The target is the transcriptional regulator SlyA from Eubacteriales.

Target sequence: MQRSQQEEYIIRCFSLLANEIAIQGDLILPDITYRQWFLLAIIAKMPAKETHVQAIADMAGSSRQNVKKMLEALEVKGYVRMQPSSQDKRALSVKLTTKAKRYLNEQAASIAQWTQSLFANYNDEEVRQLLFLLVKLMDEIT

Starting minibinder sequence: MSDEELDKLFWAFFFKRYKLKRAIRKLKRRIENGSPEEVKEAAKEVAEAYREYKETYRKVLEALQQ

The predicted pose of the binder on its target:
């Protein structure tokens, strides 16, 4: 198999894997989707002063419009609160509610177990090498 | 390195990557509609954000090569 064909198959696999991971995540997560959970997880790790809709979108690799729509749905369900930023009135500041922090804590074990199951047939070296190569590729496209 | 320290390196890498992208987007806007001074300042911001990002990238790769 030519190197260029391997590269094309790798790129295709990213799309297929992202979709399947989201589908499986939706099955194990109560109340919200995998992609909504992903946003909560990102916000939880960001500095509080930096959690604006555009910043969250950049971190998530999604459009501002898509991220805002998902955050509005999460706000209706009580997971986030959005308000104008005191530093830039045109920006929407986003904060996790107590409900969201509890949700992330309560689901942490099931997410970890599911993640481990995805790599059950991989040894430690394979996982480390895969992560190393993904980080390297992420830099190339940055 | 502890699992906690490695986690902090990864989040620093993701966060600095976002800050670089934000700085580049700001520079593009200043080129389109800013003064020469605003363009120069935005370019300095990109250069600093790039340096910080590459430092976090280097640290993550080094930690994974153990």
């Amino acid at each position: 198999m030519q190197r260029s064909q391997q590269e094309e198959y790798i790129i295709r696999c990213f799309s297929l894997l992202a979709n399947e991971i989201a589908i499986q995540g939706d099955l194990i997560l109560p109340d919200i989707t995998y992609r909504q959970w992903f946003l909560l997880a990102i916000i939880a790790k960001m500095p509080a002063k930096e959690t604006h809709v555009q910043a969250i979108a950049d971190m998530a690799g999604s459009s501002r419009q898509n991220v805002k729509k998902m955050l509005e749905a999460l706000e209706v369900k009580g997971y986030v609160r959005m308000q104008p930023s005191s530093q830039d009135k045109r920006a929407l500041s986003v904060k996790l509610t107590t409900k969201a922090k509890r949700y992330l804590n309560e689901q942490a074990a099931s997410i970890a177990q599911w993640t481990q199951s995805l790599f059950a047939n991989y040894n430690d070296e394979e996982v480390r090498q895969l992560l190393f190569l993904l980080v390297k590729l992420m830099d190339e496209i940055t | 390195m502890s699992d906690e320290e490695l986690d902090k390196l990864f989040w620093a890498f993701f966060f600095k990557r976002y800050k670089l992208k934000r700085a580049i987007r700001k520079l593009k806007r200043r080129i389109e509609n800013g003064s020469p001074e605003e363009v120069k300042e935005a370019a300095k911001e990109v250069a600093e954000a790039y340096r910080e990002y590459k430092e976090t990238y280097r640290k993550v790769l080094e930690a994974l090569q153990q």

All structures and binding changes here are computed predictions, not measurements.

The first step, D7E+R25E+K54R, reduces predicted binding. Binder positions 7 and 54 keep their charges and their salt bridges to target K45 and D139, respectively. At position 25, on the binder's first helix, reversing the charge breaks a salt bridge with target D58. That is the likeliest cost, though the mutations are not tested separately.

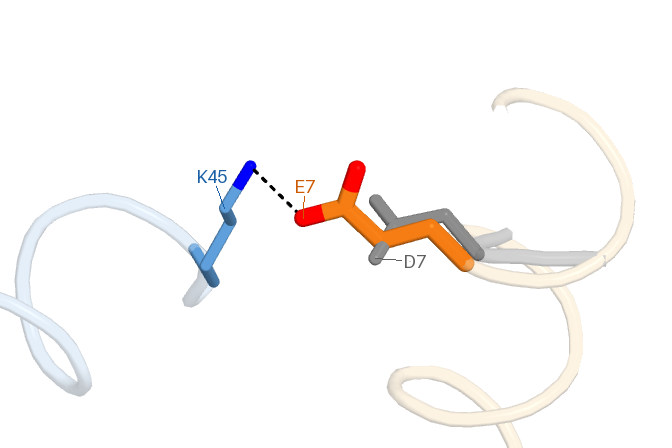
D7E beside target K45, with the old side chain in gray, the new one in orange and the target in blue. Dashes in these pictures mark polar contacts in a single prediction; only those that persist from model to model count as bonds in the text.

Y53H, on the second helix, also reduces predicted binding. Histidine preserves the hydrogen bond to target D139 but loses the tyrosine's packing against D139 and T142, and binder R17 comes away from target M138. The larger ring apparently supplies something that the hydrogen bond alone cannot.

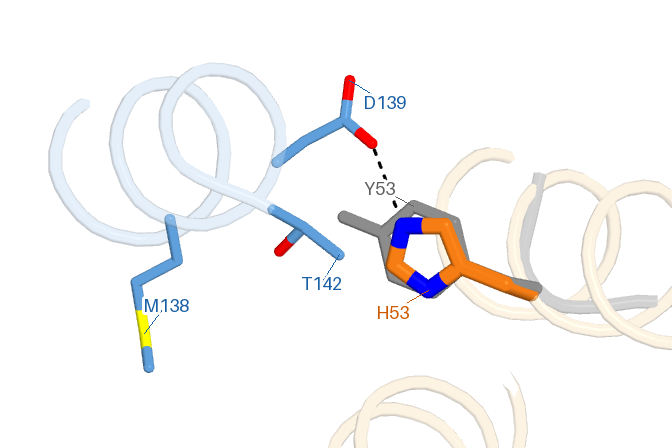
Y53H with target M138, D139 and T142.

With K16R+Y18K+R22K, predicted binding is greatly reduced. Binder position 16 stays off the target. K18 touches target D58 and M59 and hydrogen-bonds to the D58 backbone, but gives up the tyrosine's contact with A55. K22, though still positive, loses the salt bridge to target E50. Binder F10 and F15 shift their contacts too, so the damage may be distributed.

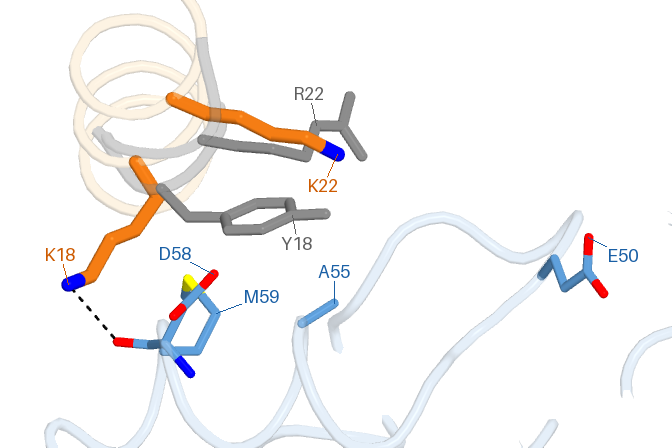
Y18K and R22K among target E50, A55, D58 and M59.

Next comes F14V+R17H+R25Y, and predicted binding is reduced. Binder H17 reproduces the arginine's contacts, but the small V14 meets target M59 instead of M138, and Y25 cannot replace the salt bridge to target D58. Binder F10 and W11 also lose hydrophobic contacts, suggesting that the first helix sits less snugly.

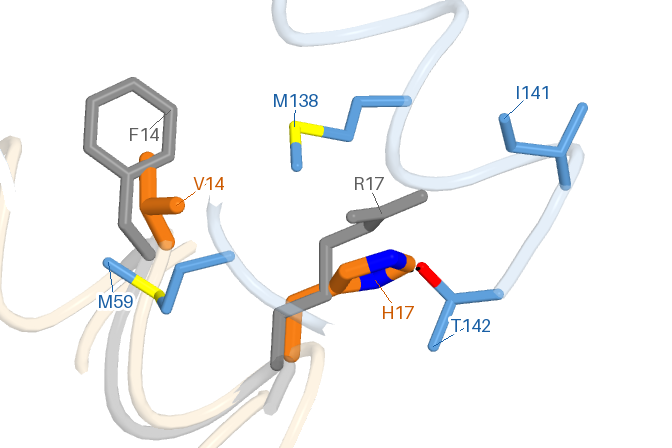
R17H and F14V with target M59, M138, I141 and T142.

L6F+F10M+L61M improves predicted binding and replaces the starting design as the parent sequence. Binder F6 reaches target L131, where leucine had no lasting contact, while M10 only grazes L131 and V135, against which the old ring rested. On the second helix, M61 keeps target F132 and V135 and adds K136. Flexible methionines and a relocated ring may suit this largely hydrophobic surface, but this step cannot apportion the credit.

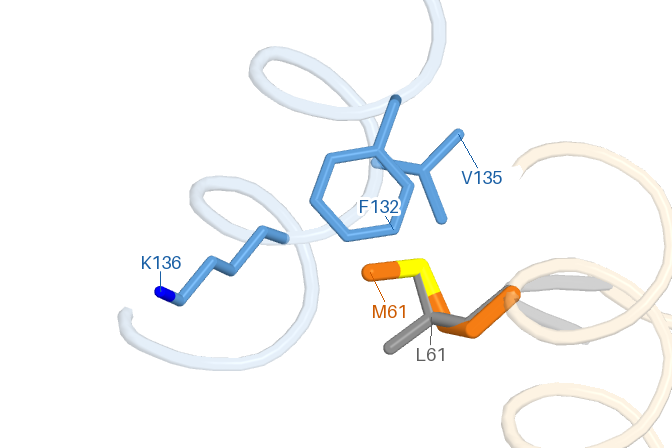
L61M beside target F132, V135 and K136.

Adding L20Y improves predicted binding again, and this variant becomes the parent sequence. The leucine only brushed target T142, whereas the longer tyrosine lies against it. Its binder neighbors engage as well: K19 forms a salt bridge with target E50, and K21 meets T142. The gain may come from both the ring itself and these adjustments.

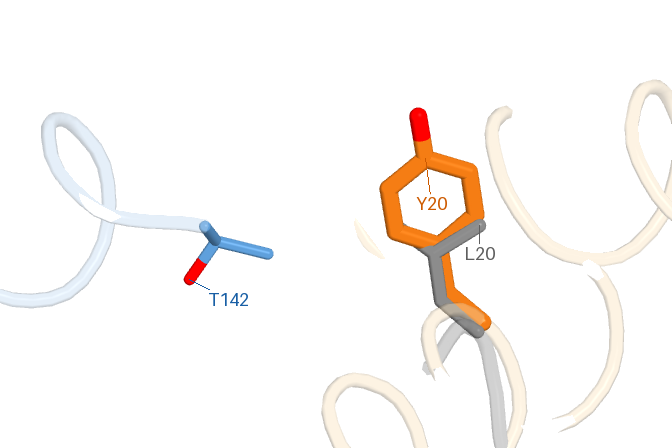
L20Y next to target T142.

R22S leaves predicted binding essentially unchanged and is not carried forward. The short, neutral serine loses the salt bridge to target E50 and makes no replacement contact. That bridge seems dispensable here, perhaps because binder K19 now pairs with the same glutamate.

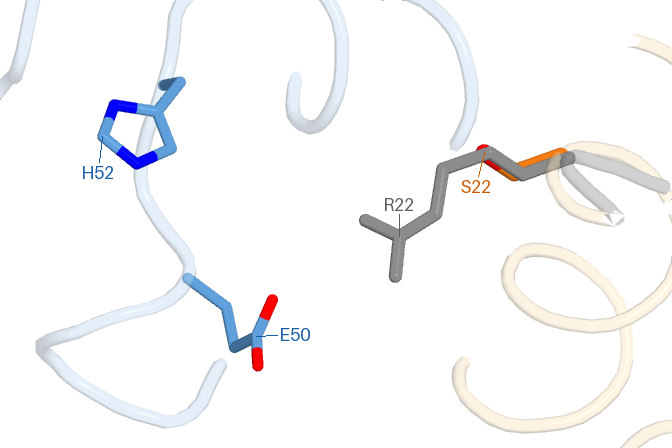
R22S with target E50 and H52.

After K21Y+R25Y+L64Q, predicted binding is sharply reduced. Binder Y21 still touches target T142, but Y25 forfeits the salt bridge to target D58. Near the end of the second helix, Q64 retains target F132 and the backbone hydrogen bond to R128 while losing L131. A polar amide is plausibly a poor match for that hydrophobic patch, although the lost charge pair could matter as much.

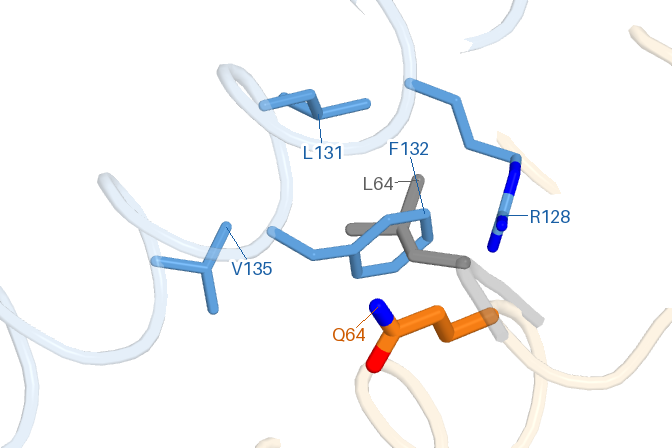
L64Q among target R128, L131, F132 and V135.

F15Q+Y57W+Q66L greatly reduces predicted binding. Binder Q15 only skims target P47 and E50, where phenylalanine packed. The bulkier W57 keeps target D139 and hydrogen-bonds to the V135 backbone, but no longer lies against V135 and K136. The binder's terminal residue remains marginal to target R128 either way, which points toward the aromatic positions without distinguishing between them.

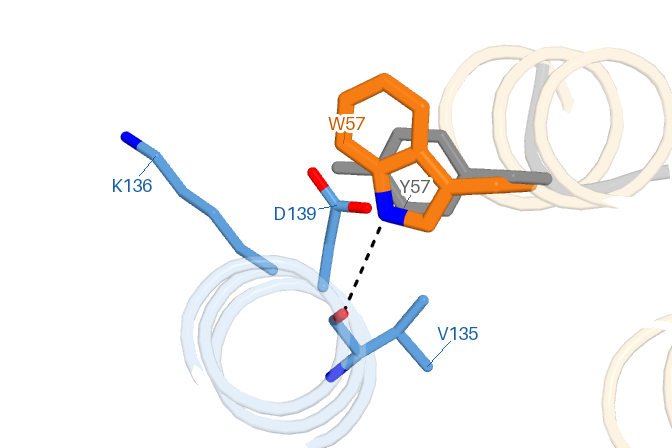
Y57W with target V135, K136 and D139.

With Y18A, predicted binding is about the same, and the parent sequence stays. Alanine still touches target D58 and M59 but not A55, and binder K19 and R22 lose their salt bridges to target E50. Meanwhile, binder F14 and F15 pick up target M59, and R17 hydrogen-bonds to the target's M138 backbone. These new contacts may offset the missing ring.

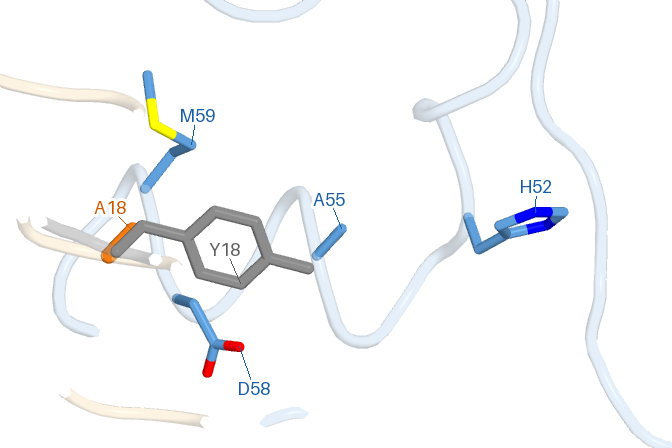
Y18A among target H52, A55, D58 and M59.

K21R+R30A+E55K makes no appreciable difference to predicted binding and is not kept. Arginine at binder position 21 rests against target T142 just as the similarly long, positive lysine did. Positions 30 and 55 have no persistent target contact before or after, which probably explains their tolerance of altered charge.

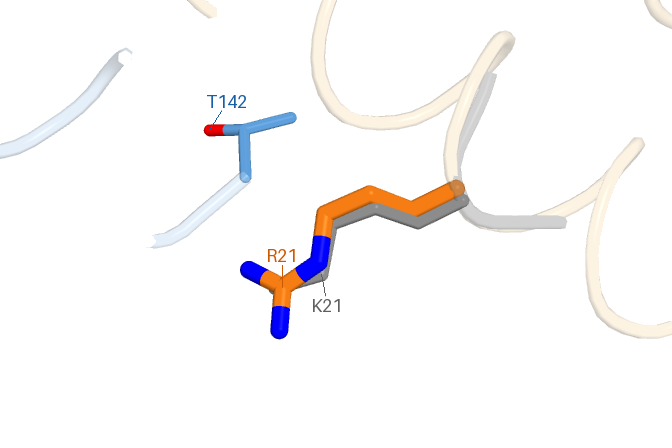
K21R beside target T142.

For M10Y+F15N+Y53H, predicted binding is strongly reduced. Binder Y10 makes only glancing contact with target L131. N15 trades packing on target P47 and E50 for a hydrogen bond to the K45 backbone, and binder W11 loses target I42. H53 keeps the parent's contacts this time, although the same mutation was unfavorable alone. Any of the three mutations could contribute.

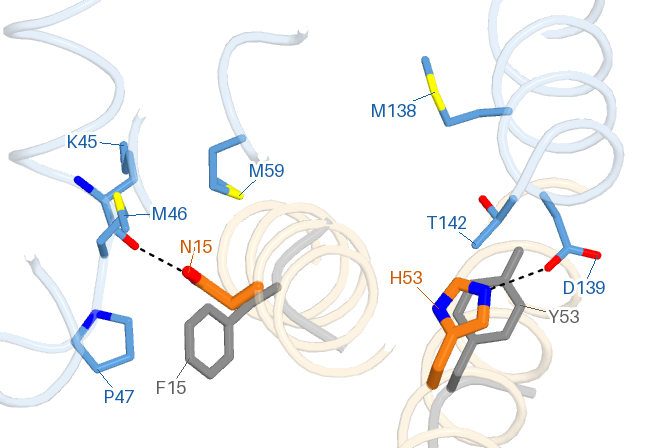
F15N and Y53H with target K45, M46, P47, M59, M138, D139 and T142.

The next step is R17K, which reduces predicted binding despite conserving charge. Lysine touches target T142 and hydrogen-bonds to the backbone of M138 and T142, but lacks arginine's packing against M138. Binder K19 also loses its bridge to target E50. Arginine's reach and flat guanidinium group may therefore matter beyond its charge.

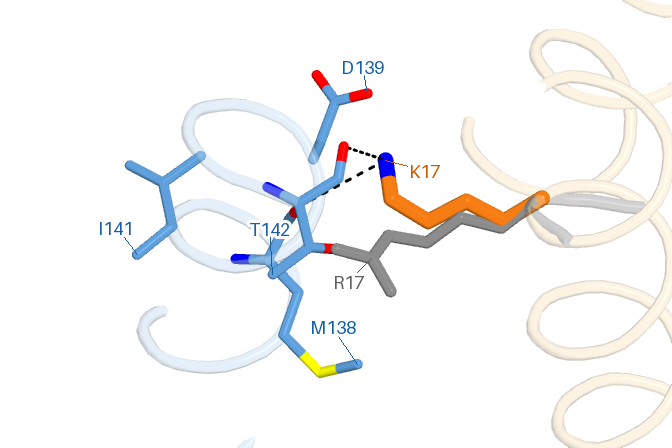
R17K near target M138, D139, I141 and T142.

M10F, a return to the starting residue, reduces predicted binding. Phenylalanine restores packing against target L131 and V135, which methionine hardly reaches, so the contacts do not explain the result. The step does isolate one part of the earlier triple mutation: in the current parent sequence, methionine is preferred to phenylalanine at position 10.

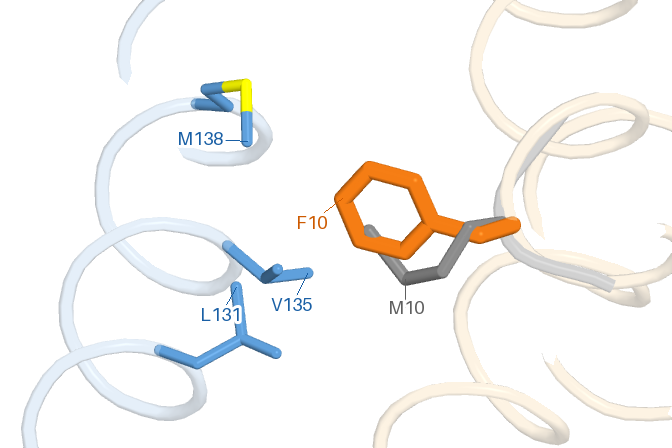
M10F with target L131, V135 and M138.

Y18H+K19S+Y57E leaves predicted binding reduced. Binder H18 holds the tyrosine's contacts and adds a hydrogen bond to target D58, while S19 drops the salt bridge to target E50. E57 loses target V135 and K136 and puts a negative charge close to D139. Repulsion and lost packing at position 57 are a reasonable, though unisolated, explanation.

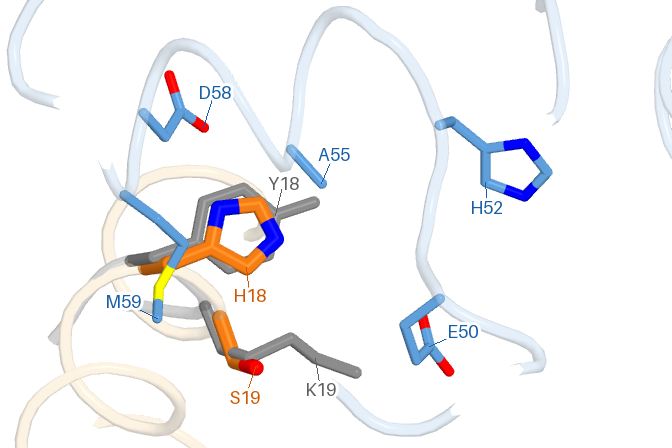
Y18H and K19S among target E50, H52, A55, D58 and M59.

F14L+F15V+Y57E brings a large reduction in predicted binding. Binder L14 scarcely reaches target M138, V15 keeps target P47 but loses E50, and E57 again sits near the like-charged target D139. The loss exceeds that of the previous step, which shares Y57E, hinting that smaller hydrophobic side chains cannot stand in for the pair of phenylalanines.

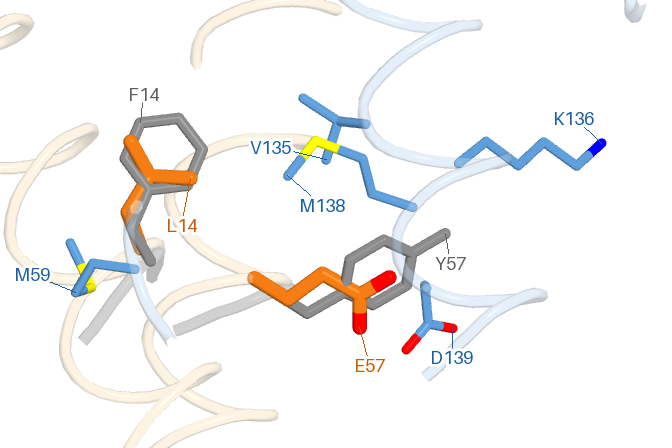
Y57E and F14L with target M59, V135, K136, M138 and D139.

With F15D alone, predicted binding is reduced. The ring's packing on target P47 and E50 disappears, a carboxylate now lies near E50, and binder R22 loses its salt bridge to that residue. Repulsion probably contributes, but diminished packing is the feature shared with the glutamine, asparagine and valine variants at this position.

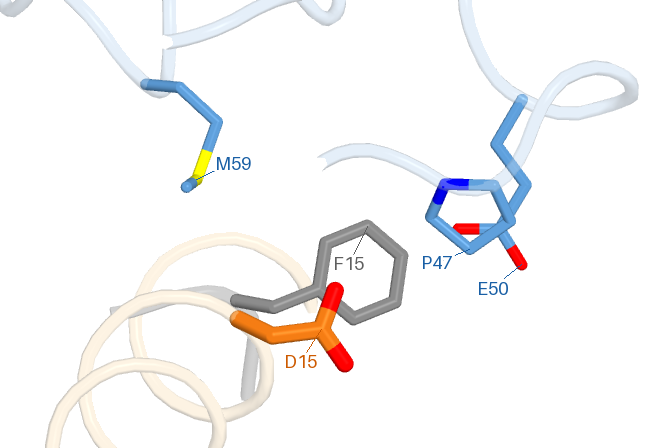
F15D beside target P47, E50 and M59.

The best design overall is the starting sequence with L6F+F10M+L20Y+L61M. Its predicted binding is greatly improved over the start, and its interface is modelled with confidence.

Final sequence: MSDEEFDKLMWAFFFKRYKYKRAIRKLKRRIENGSPEEVKEAAKEVAEAYREYKETYRKVMEALQQ

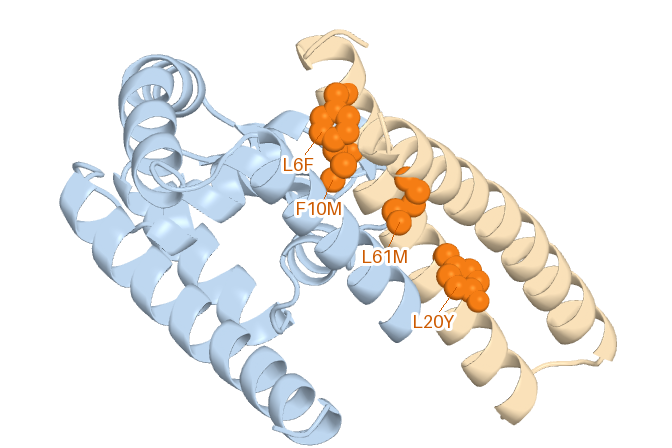
The whole final complex, with the target in pale blue, the binder in pale orange and side chains that differ from the start as orange spheres.

The predictions favor a binder that covers target L131, F132, V135 and M138 with hydrophobic side chains, here F6, F13, F14, V60, M61 and L64, while binder W11 lies against target I42, K45 and M59. They favor aromatic rings at binder position 15, against target P47 and E50, and tyrosines at 20, 53 and 57, along the target's C-terminal stretch from V135 to T142. Single mutations support F15, Y20 and Y53, as well as arginine over lysine at 17 and methionine over phenylalanine at 10. The case for F6, F14, Y57, M61 and L64 rests on combined mutations, and that for W11, F13 and V60 on contacts alone.

Around this core, the best design complements the target's charges, with binder D7 facing K45, K19 and R22 facing E50, R25 facing D58, and K54 facing D139. Not every contact is needed, since binder Y18 and R22 can each be trimmed with little predicted effect. The predictions argue against placing acidic side chains opposite target E50, D58 or D139, and against exchanging the packing at binder positions 14, 15, 53, 57 and 64 for smaller or more polar groups, even when a hydrogen bond is kept or gained.